# Mutating a minibinder against a bifunctional folate synthesis protein

The starting design was a three-helix, 72-residue minibinder set against a bifunctional folate synthesis protein from Microbacteriaceae.

Target sequence: MNDRIVLTGVRAFGRHGVLPEEREAGQEFVADLELTLDLGVAAATDRVAATVHYGELAERVVAEIAGEPVDLIETLAQRIADAALEHDLVERVVVTVHKPSAPIPVPFADVAVRLERARSRPAEHVVVALGTNLGDRATTLAHAVAALRRLPGLEVDAVSGVHETVAVTLAGPDPDRPRYGNQVVVGRTDLPPHALLDALLRIERAFGRVRTERWGDRTLDLDLVAQGDRVLEEPELVLPHPRAHERDFVLRPWLEAEPDAVLPGRGRVRHLLAALEGS

Starting design: MEEYVEYLVFQLVKSLAKQGLTEEEFEKNLKEILEEFLEILEEEGIPVPEDDVEEIIDSMRRSYRYLKRYYE

Here is the predicted structure of the unmutated complex.
Amino acid sequence: MNDRIVLTGVRAFGRHGVLPEEREAGQEFVADLELTLDLGVAAATDRVAATVHYGELAERVVAEIAGEPVDLIETLAQRIADAALEHDLVERVVVTVHKPSAPIPVPFADVAVRLERARSRPAEHVVVALGTNLGDRATTLAHAVAALRRLPGLEVDAVSGVHETVAVTLAGPDPDRPRYGNQVVVGRTDLPPHALLDALLRIERAFGRVRTERWGDRTLDLDLVAQGDRVLEEPELVLPHPRAHERDFVLRPWLEAEPDAVLPGRGRVRHLLAALEGS
Amino acid sequence: MEEYVEYLVFQLVKSLAKQGLTEEEFEKNLKEILEEFLEILEEEGIPVPEDDVEEIIDSMRRSYRYLKRYYE
């Protein structure tokens, strides 16, 4: 990924430096930031939530420069980098802090510190639901699980068995419709949610395009059910999955793979499944 | 427009993109696709005010532009 947001020339007064006159009088500092992130979602959807609000970031940078003084502009640059990385979309930042009025006893134009920081994420619990209603369902699901096991940044901890269900219509169960095969994968990931969604979409694509009718049946669906305690409500991704608590074909294999499973915001999976079976 | 409605739009458009619907076919059949979506909302019991229809169409277009990068 090479997409960047570039914020150049953010100026503010600060009192950073080791000398007493720097602390007393202050001076102007200038910061430049280069943020690395995926801009594809924002570009496709025109949604502010899918990118970094660079005006708010600029105000935060001013606050860091004008805030509590430090001895070294290296430390100031690190604080600015930390502020940029608070935004979950940012994978990497390059910060340059300029100190053009530094008290250097020779002629010069500028002195700056440039540092680069990359996001480091702790691994999060993750639940992926798999479903297919066409072809050899068990083979299709096995290949999808193999693709998940090969995915960098995802570690698979448990895989449920394949659960087959009869299609259910408004008139009740309909055994003449294709049956569904469902499976759940439980694991850990250090990928952000949209990066994981991207990977799941690419796996779905890899199982080919089947054009039998204009709006024909699906061959494979991969759904992100939960990732840590995250709550997202975006058109392309809702976390936790908005229907999982109503779906025995998700809850049952999930409980099999993870007996103590909890659906964030909804409770224990065993209780959710029991409620569905009792109604 | 409700966020859940936008989610459902995304799911419908995702299904169409997975089946190989091109951008030209999507735009050519937009009225029919919209009618199918409105039936889905009726089955879900979700009311749709008439003034939300343009927002639904815009959501479909955004969803398709997002998804076509996966389904060349």

Binder helix 1 lay along target Pro235 to Arg243, and its Lys14 and Lys18 formed salt bridges with target Glu204. Helix 2 met target Arg211, Arg214 and Trp215, while helix 3 rested on target Val41, Thr45 and the helical stretch from Asp198 to Arg205. All structures and binding changes here were computed from modelled interfaces, not measured.

## Trial 1: p.Gln11Lys

Binder Gln11, in helix 1, had no steady target contact. Predicted binding deteriorated after p.Gln11Lys. The lysine formed a salt bridge with target Asp223, but binder Leu16 and Gln19 lost their contacts with target Trp215. The new charge pair apparently did not repay the cost of accommodating it.

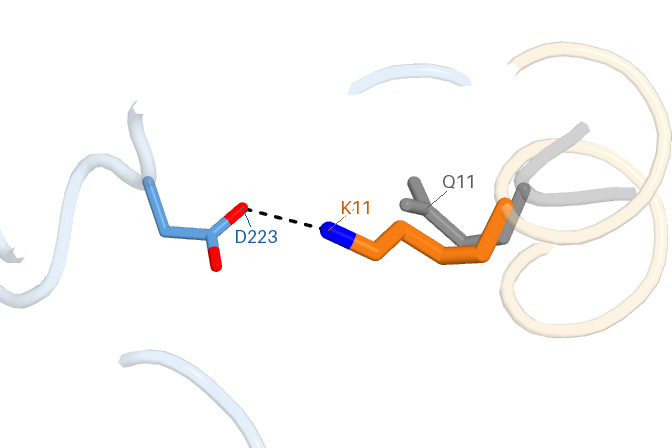
p.Gln11Lys near target Asp223, with the old side chain gray, the new one orange and target residues blue. Only one of the repeated predictions is pictured each time, with dashes for its possible hydrogen bonds; the text follows the consensus of the predictions, so the two can differ.

## Trial 2: p.Glu36Asp

Binder Glu36, in helix 2, only grazed target Trp215. For p.Glu36Asp, modelled affinity stayed level with the best design so far. The shorter acid had no steady partner, suggesting that the original contact contributed little.

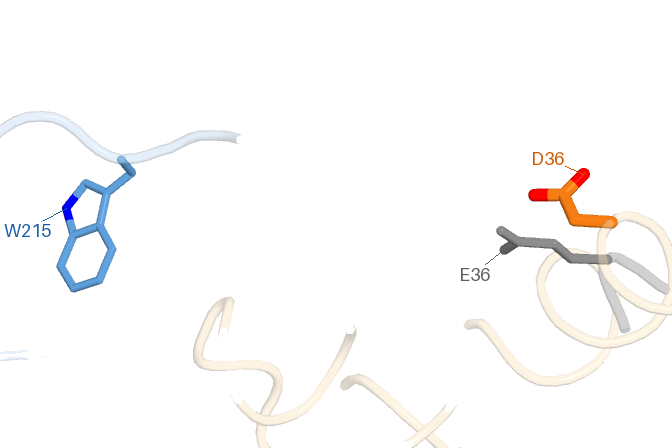
p.Glu36Asp near target Trp215.

## Trial 3: p.Glu44Leu

Binder Glu44, in helix 2, formed a salt bridge with target Arg243. In silico, the p.Glu44Leu variant's affinity was on par with the best design so far. Leucine gave up the bridge and found no lasting contact, so this charge pair seemed dispensable.

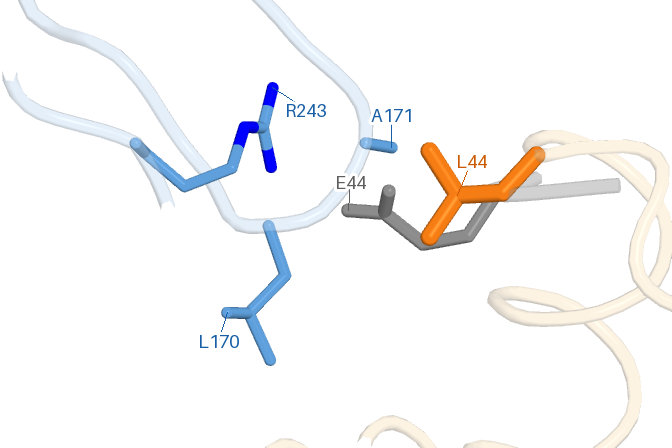
p.Glu44Leu near target Leu170, Ala171 and Arg243.

## Trial 4: p.Gln19Lys

Binder Gln19, in helix 1, packed against target Trp215 and Gly216 and hydrogen-bonded to their backbone. The p.Gln19Lys mutation left the binder neither more nor less potent in predicted binding. Lysine lost the hydrogen bonds but kept the packing and reached target Asp217, perhaps an even trade.

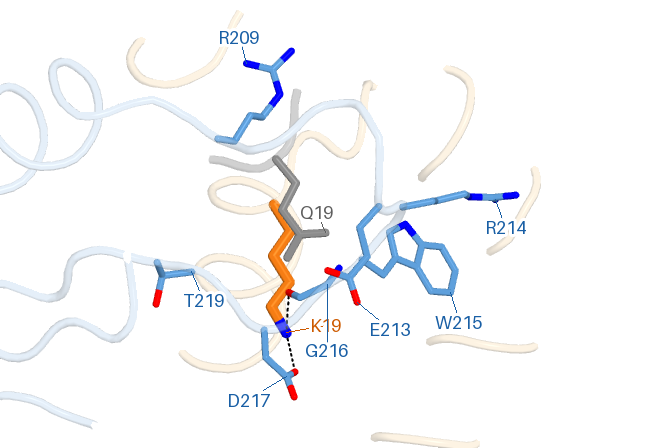
p.Gln19Lys near target Trp215, Gly216 and Asp217.

## Trial 5: p.Ile33Phe

Binder Ile33, in helix 2, leaned on target Trp215. In a word, the prediction for p.Ile33Phe was neutral. The ring made no steady contact, and binder Gln19 lost its hydrogen bonds to the target backbone, again suggesting that little depended on this region.

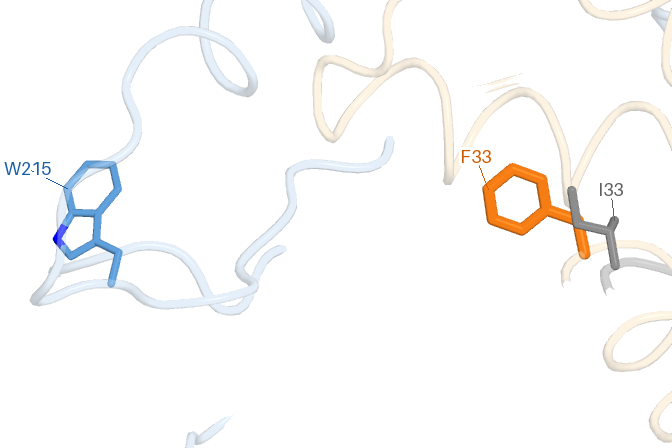
p.Ile33Phe near target Trp215.

## Trial 6: p.Gly20Gln

Binder Gly20, in the loop after helix 1, brushed target Arg209 and Arg211. Computed binding remained comparable after p.Gly20Gln. Glutamine packed against target Arg209, while binder Tyr4 lost its hydrogen bond to target Arg243. The two changes may have cancelled.

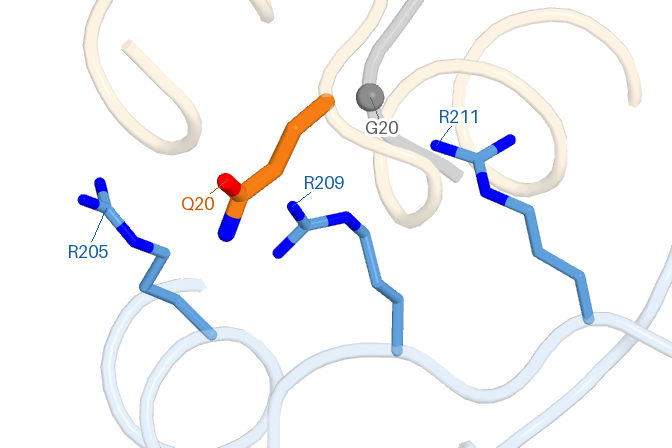
p.Gly20Gln near target Arg205, Arg209 and Arg211.

## Trial 7: p.Tyr7Val

Binder Tyr7, in helix 1, packed against target Val238 and Pro242 and hydrogen-bonded to target His241. For p.Tyr7Val, predicted affinity fell far below that of the best design so far. The variant could not be placed on the target with confidence, so its contacts were unknown. Valine was probably too short to replace the ring.

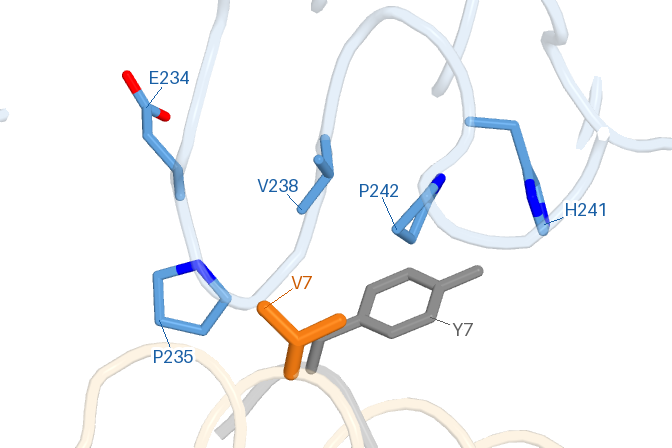
p.Tyr7Val with target Val238, His241 and Pro242.

## Trial 8: p.Tyr7Leu

This mutation also replaced binder Tyr7, the partner of target Val238, His241 and Pro242. In silico, the p.Tyr7Leu variant's affinity declined relative to the best design so far. Leucine still touched target Val238 and Pro242 but missed His241, and binder Phe10 came away from target Pro235. Hydrophobicity without a broad ring seemed insufficient.

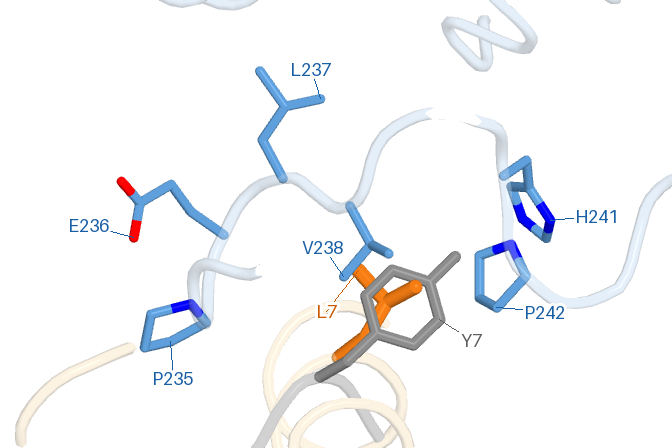
p.Tyr7Leu with target Val238, His241 and Pro242.

## Trial 9: p.Val53Ile

Binder Val53, in helix 3, had no stable contact with the target. The p.Val53Ile mutation made the binder neither stronger nor weaker in modelled binding. Isoleucine made no contact either, so its extra carbon probably lay too far away to matter.

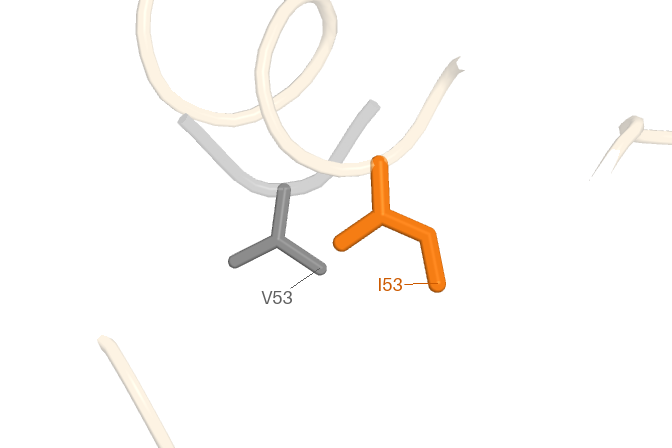
p.Val53Ile, with no target residue close enough to be drawn.

## Trial 10: p.Tyr71Phe

Binder Tyr71, at the end of helix 3, rested on target Arg205. Summed up briefly, the prediction for p.Tyr71Phe was far better. Phenylalanine packed against target Leu201, Glu204 and Arg205, while binder Leu67 let go of Leu201. Losing the hydroxyl likely let the ring settle against the leucine and the carbon stems of the two charged residues. This variant became the best design so far, and the mutation was carried forward.

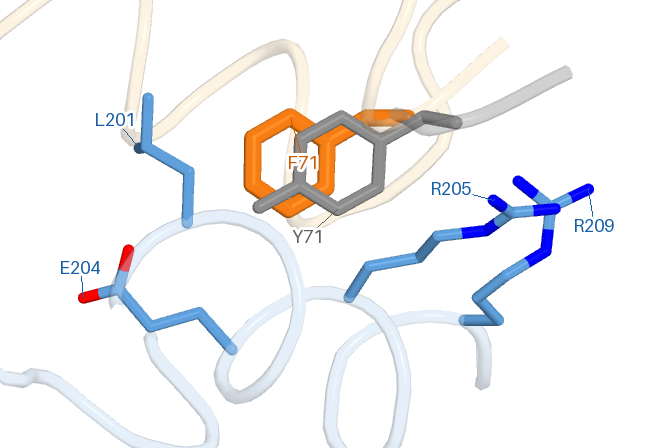
p.Tyr71Phe with target Leu201, Glu204 and Arg205.

## Trial 11: p.Glu32Asp

In the Phe71 design, binder Glu32 of helix 2 lay against target Trp215. Predicted binding after p.Glu32Asp remained comparable to the best design so far. Aspartate exchanged that packing for a salt bridge with target Arg214. Such a pair may gain little where water competes for both charges.

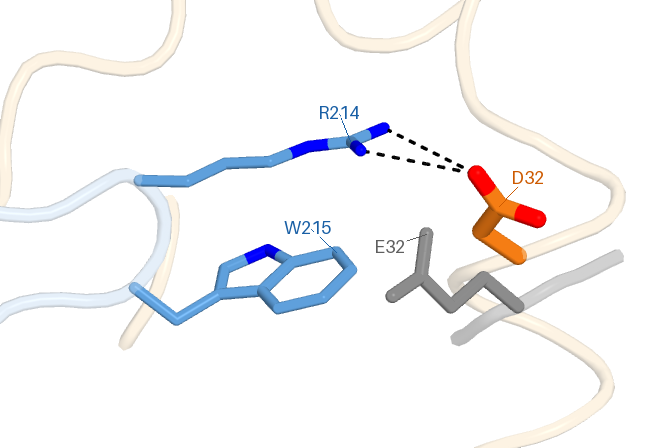
p.Glu32Asp near target Arg214 and Trp215.

## Trial 12: p.Phe10Tyr

Binder Phe10, in helix 1, packed against target Pro235 and Glu236. For p.Phe10Tyr, computed affinity dropped steeply relative to the best design so far. Tyrosine kept both partners, so the contacts did not explain the loss. One possibility was that its hydroxyl became buried without a hydrogen-bond partner.

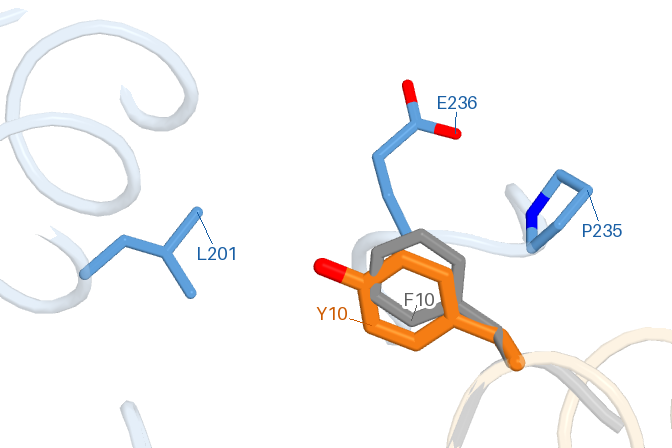
p.Phe10Tyr with target Leu201, Pro235 and Glu236.

## Trial 13: p.Ile40Met

Binder Ile40, in helix 2, sat against target Leu170. In silico, the p.Ile40Met variant's affinity matched the best design so far. The more flexible methionine only skimmed Leu170, while binder Glu36 gained packing on target Trp215. A close fit at Leu170 appeared optional.

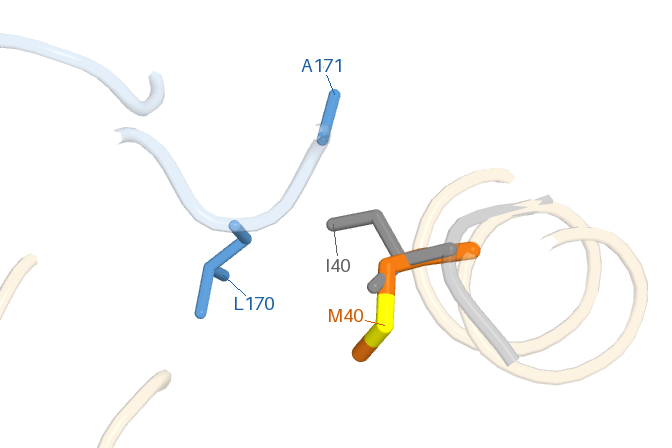
p.Ile40Met near target Leu170 and Ala171.

## Trial 14: p.Glu72Asn

Binder Glu72, the C-terminal residue, had no steady partner on the target. The p.Glu72Asn mutation left predicted binding potency about the same. Asparagine made only glancing contact with target Arg209, suggesting that the side-chain charge here mattered little.

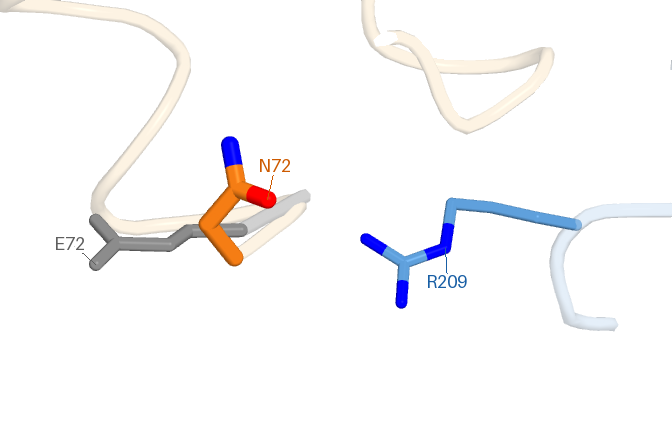
p.Glu72Asn near target Arg209.

## Trial 15: p.Tyr7Leu

Binder Tyr7, still touching target Val238, His241 and Pro242, was replaced with leucine again, now alongside Phe71. Put briefly, the prediction was far worse than for the best design so far. As before, leucine kept target Val238 and Pro242 but missed His241, and binder Phe10 lost target Pro235. The smaller side chain probably underfilled the site and disturbed its neighbour.

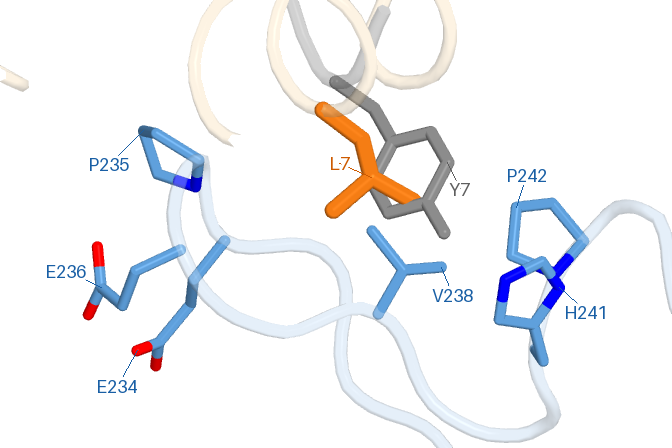
p.Tyr7Leu with target Pro235, Val238, His241 and Pro242.

## Trial 16: p.Tyr7Trp

The same binder Tyr7, with its packing on target Val238 and Pro242 and hydrogen bond to His241, was changed to tryptophan. Predicted binding improved after p.Tyr7Trp. The indole covered target Val238, His241, Pro242 and Arg243, and binder Tyr4 gained packing on Arg243. The hydrogen bond was gone, so across valine, leucine, tyrosine and tryptophan, broad aromatic coverage seemed the likelier requirement. This mutation was kept.

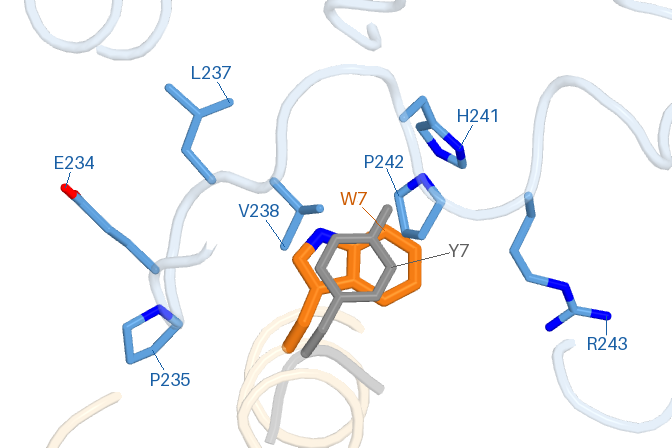
p.Tyr7Trp with target Val238, His241, Pro242 and Arg243.

## The resulting design

The overall best design combined p.Tyr71Phe and p.Tyr7Trp. It had a confidently modelled interface and was predicted to bind far better than the starting design.

Final design: MEEYVEWLVFQLVKSLAKQGLTEEEFEKNLKEILEEFLEILEEEGIPVPEDDVEEIIDSMRRSYRYLKRYFE

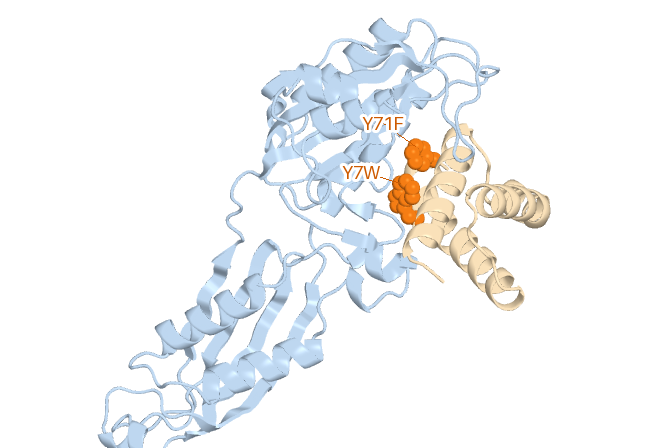
The whole final complex, with the target pale blue, the binder pale orange and the side chains that differ from the start as orange spheres.

## What this target wanted from a binder

The predictions favored well-fitted aromatic rings at three binder positions. Position 7 did best with tryptophan, spread over target Val238 and His241 to Arg243. Phenylalanine was preferred to tyrosine both at position 10, against target Pro235 and Glu236, and at position 71, against target Leu201, Glu204 and Arg205.

Other binder residues in the final interface were never varied, so their preferences remained untested. They included Tyr4 on target Pro242 and Arg243, Lys14 and Lys18 paired with target Glu204, Tyr66 on target Val41 and Ala44, and Tyr70 on target Asp198, Leu201 and Arg202.

The predictions disfavored valine or leucine at binder position 7, a ring hydroxyl at 10 or 71, and lysine at 11. New salt bridges brought no predicted gain, and neither did mutations around target Trp215, which dropped out of the final interface.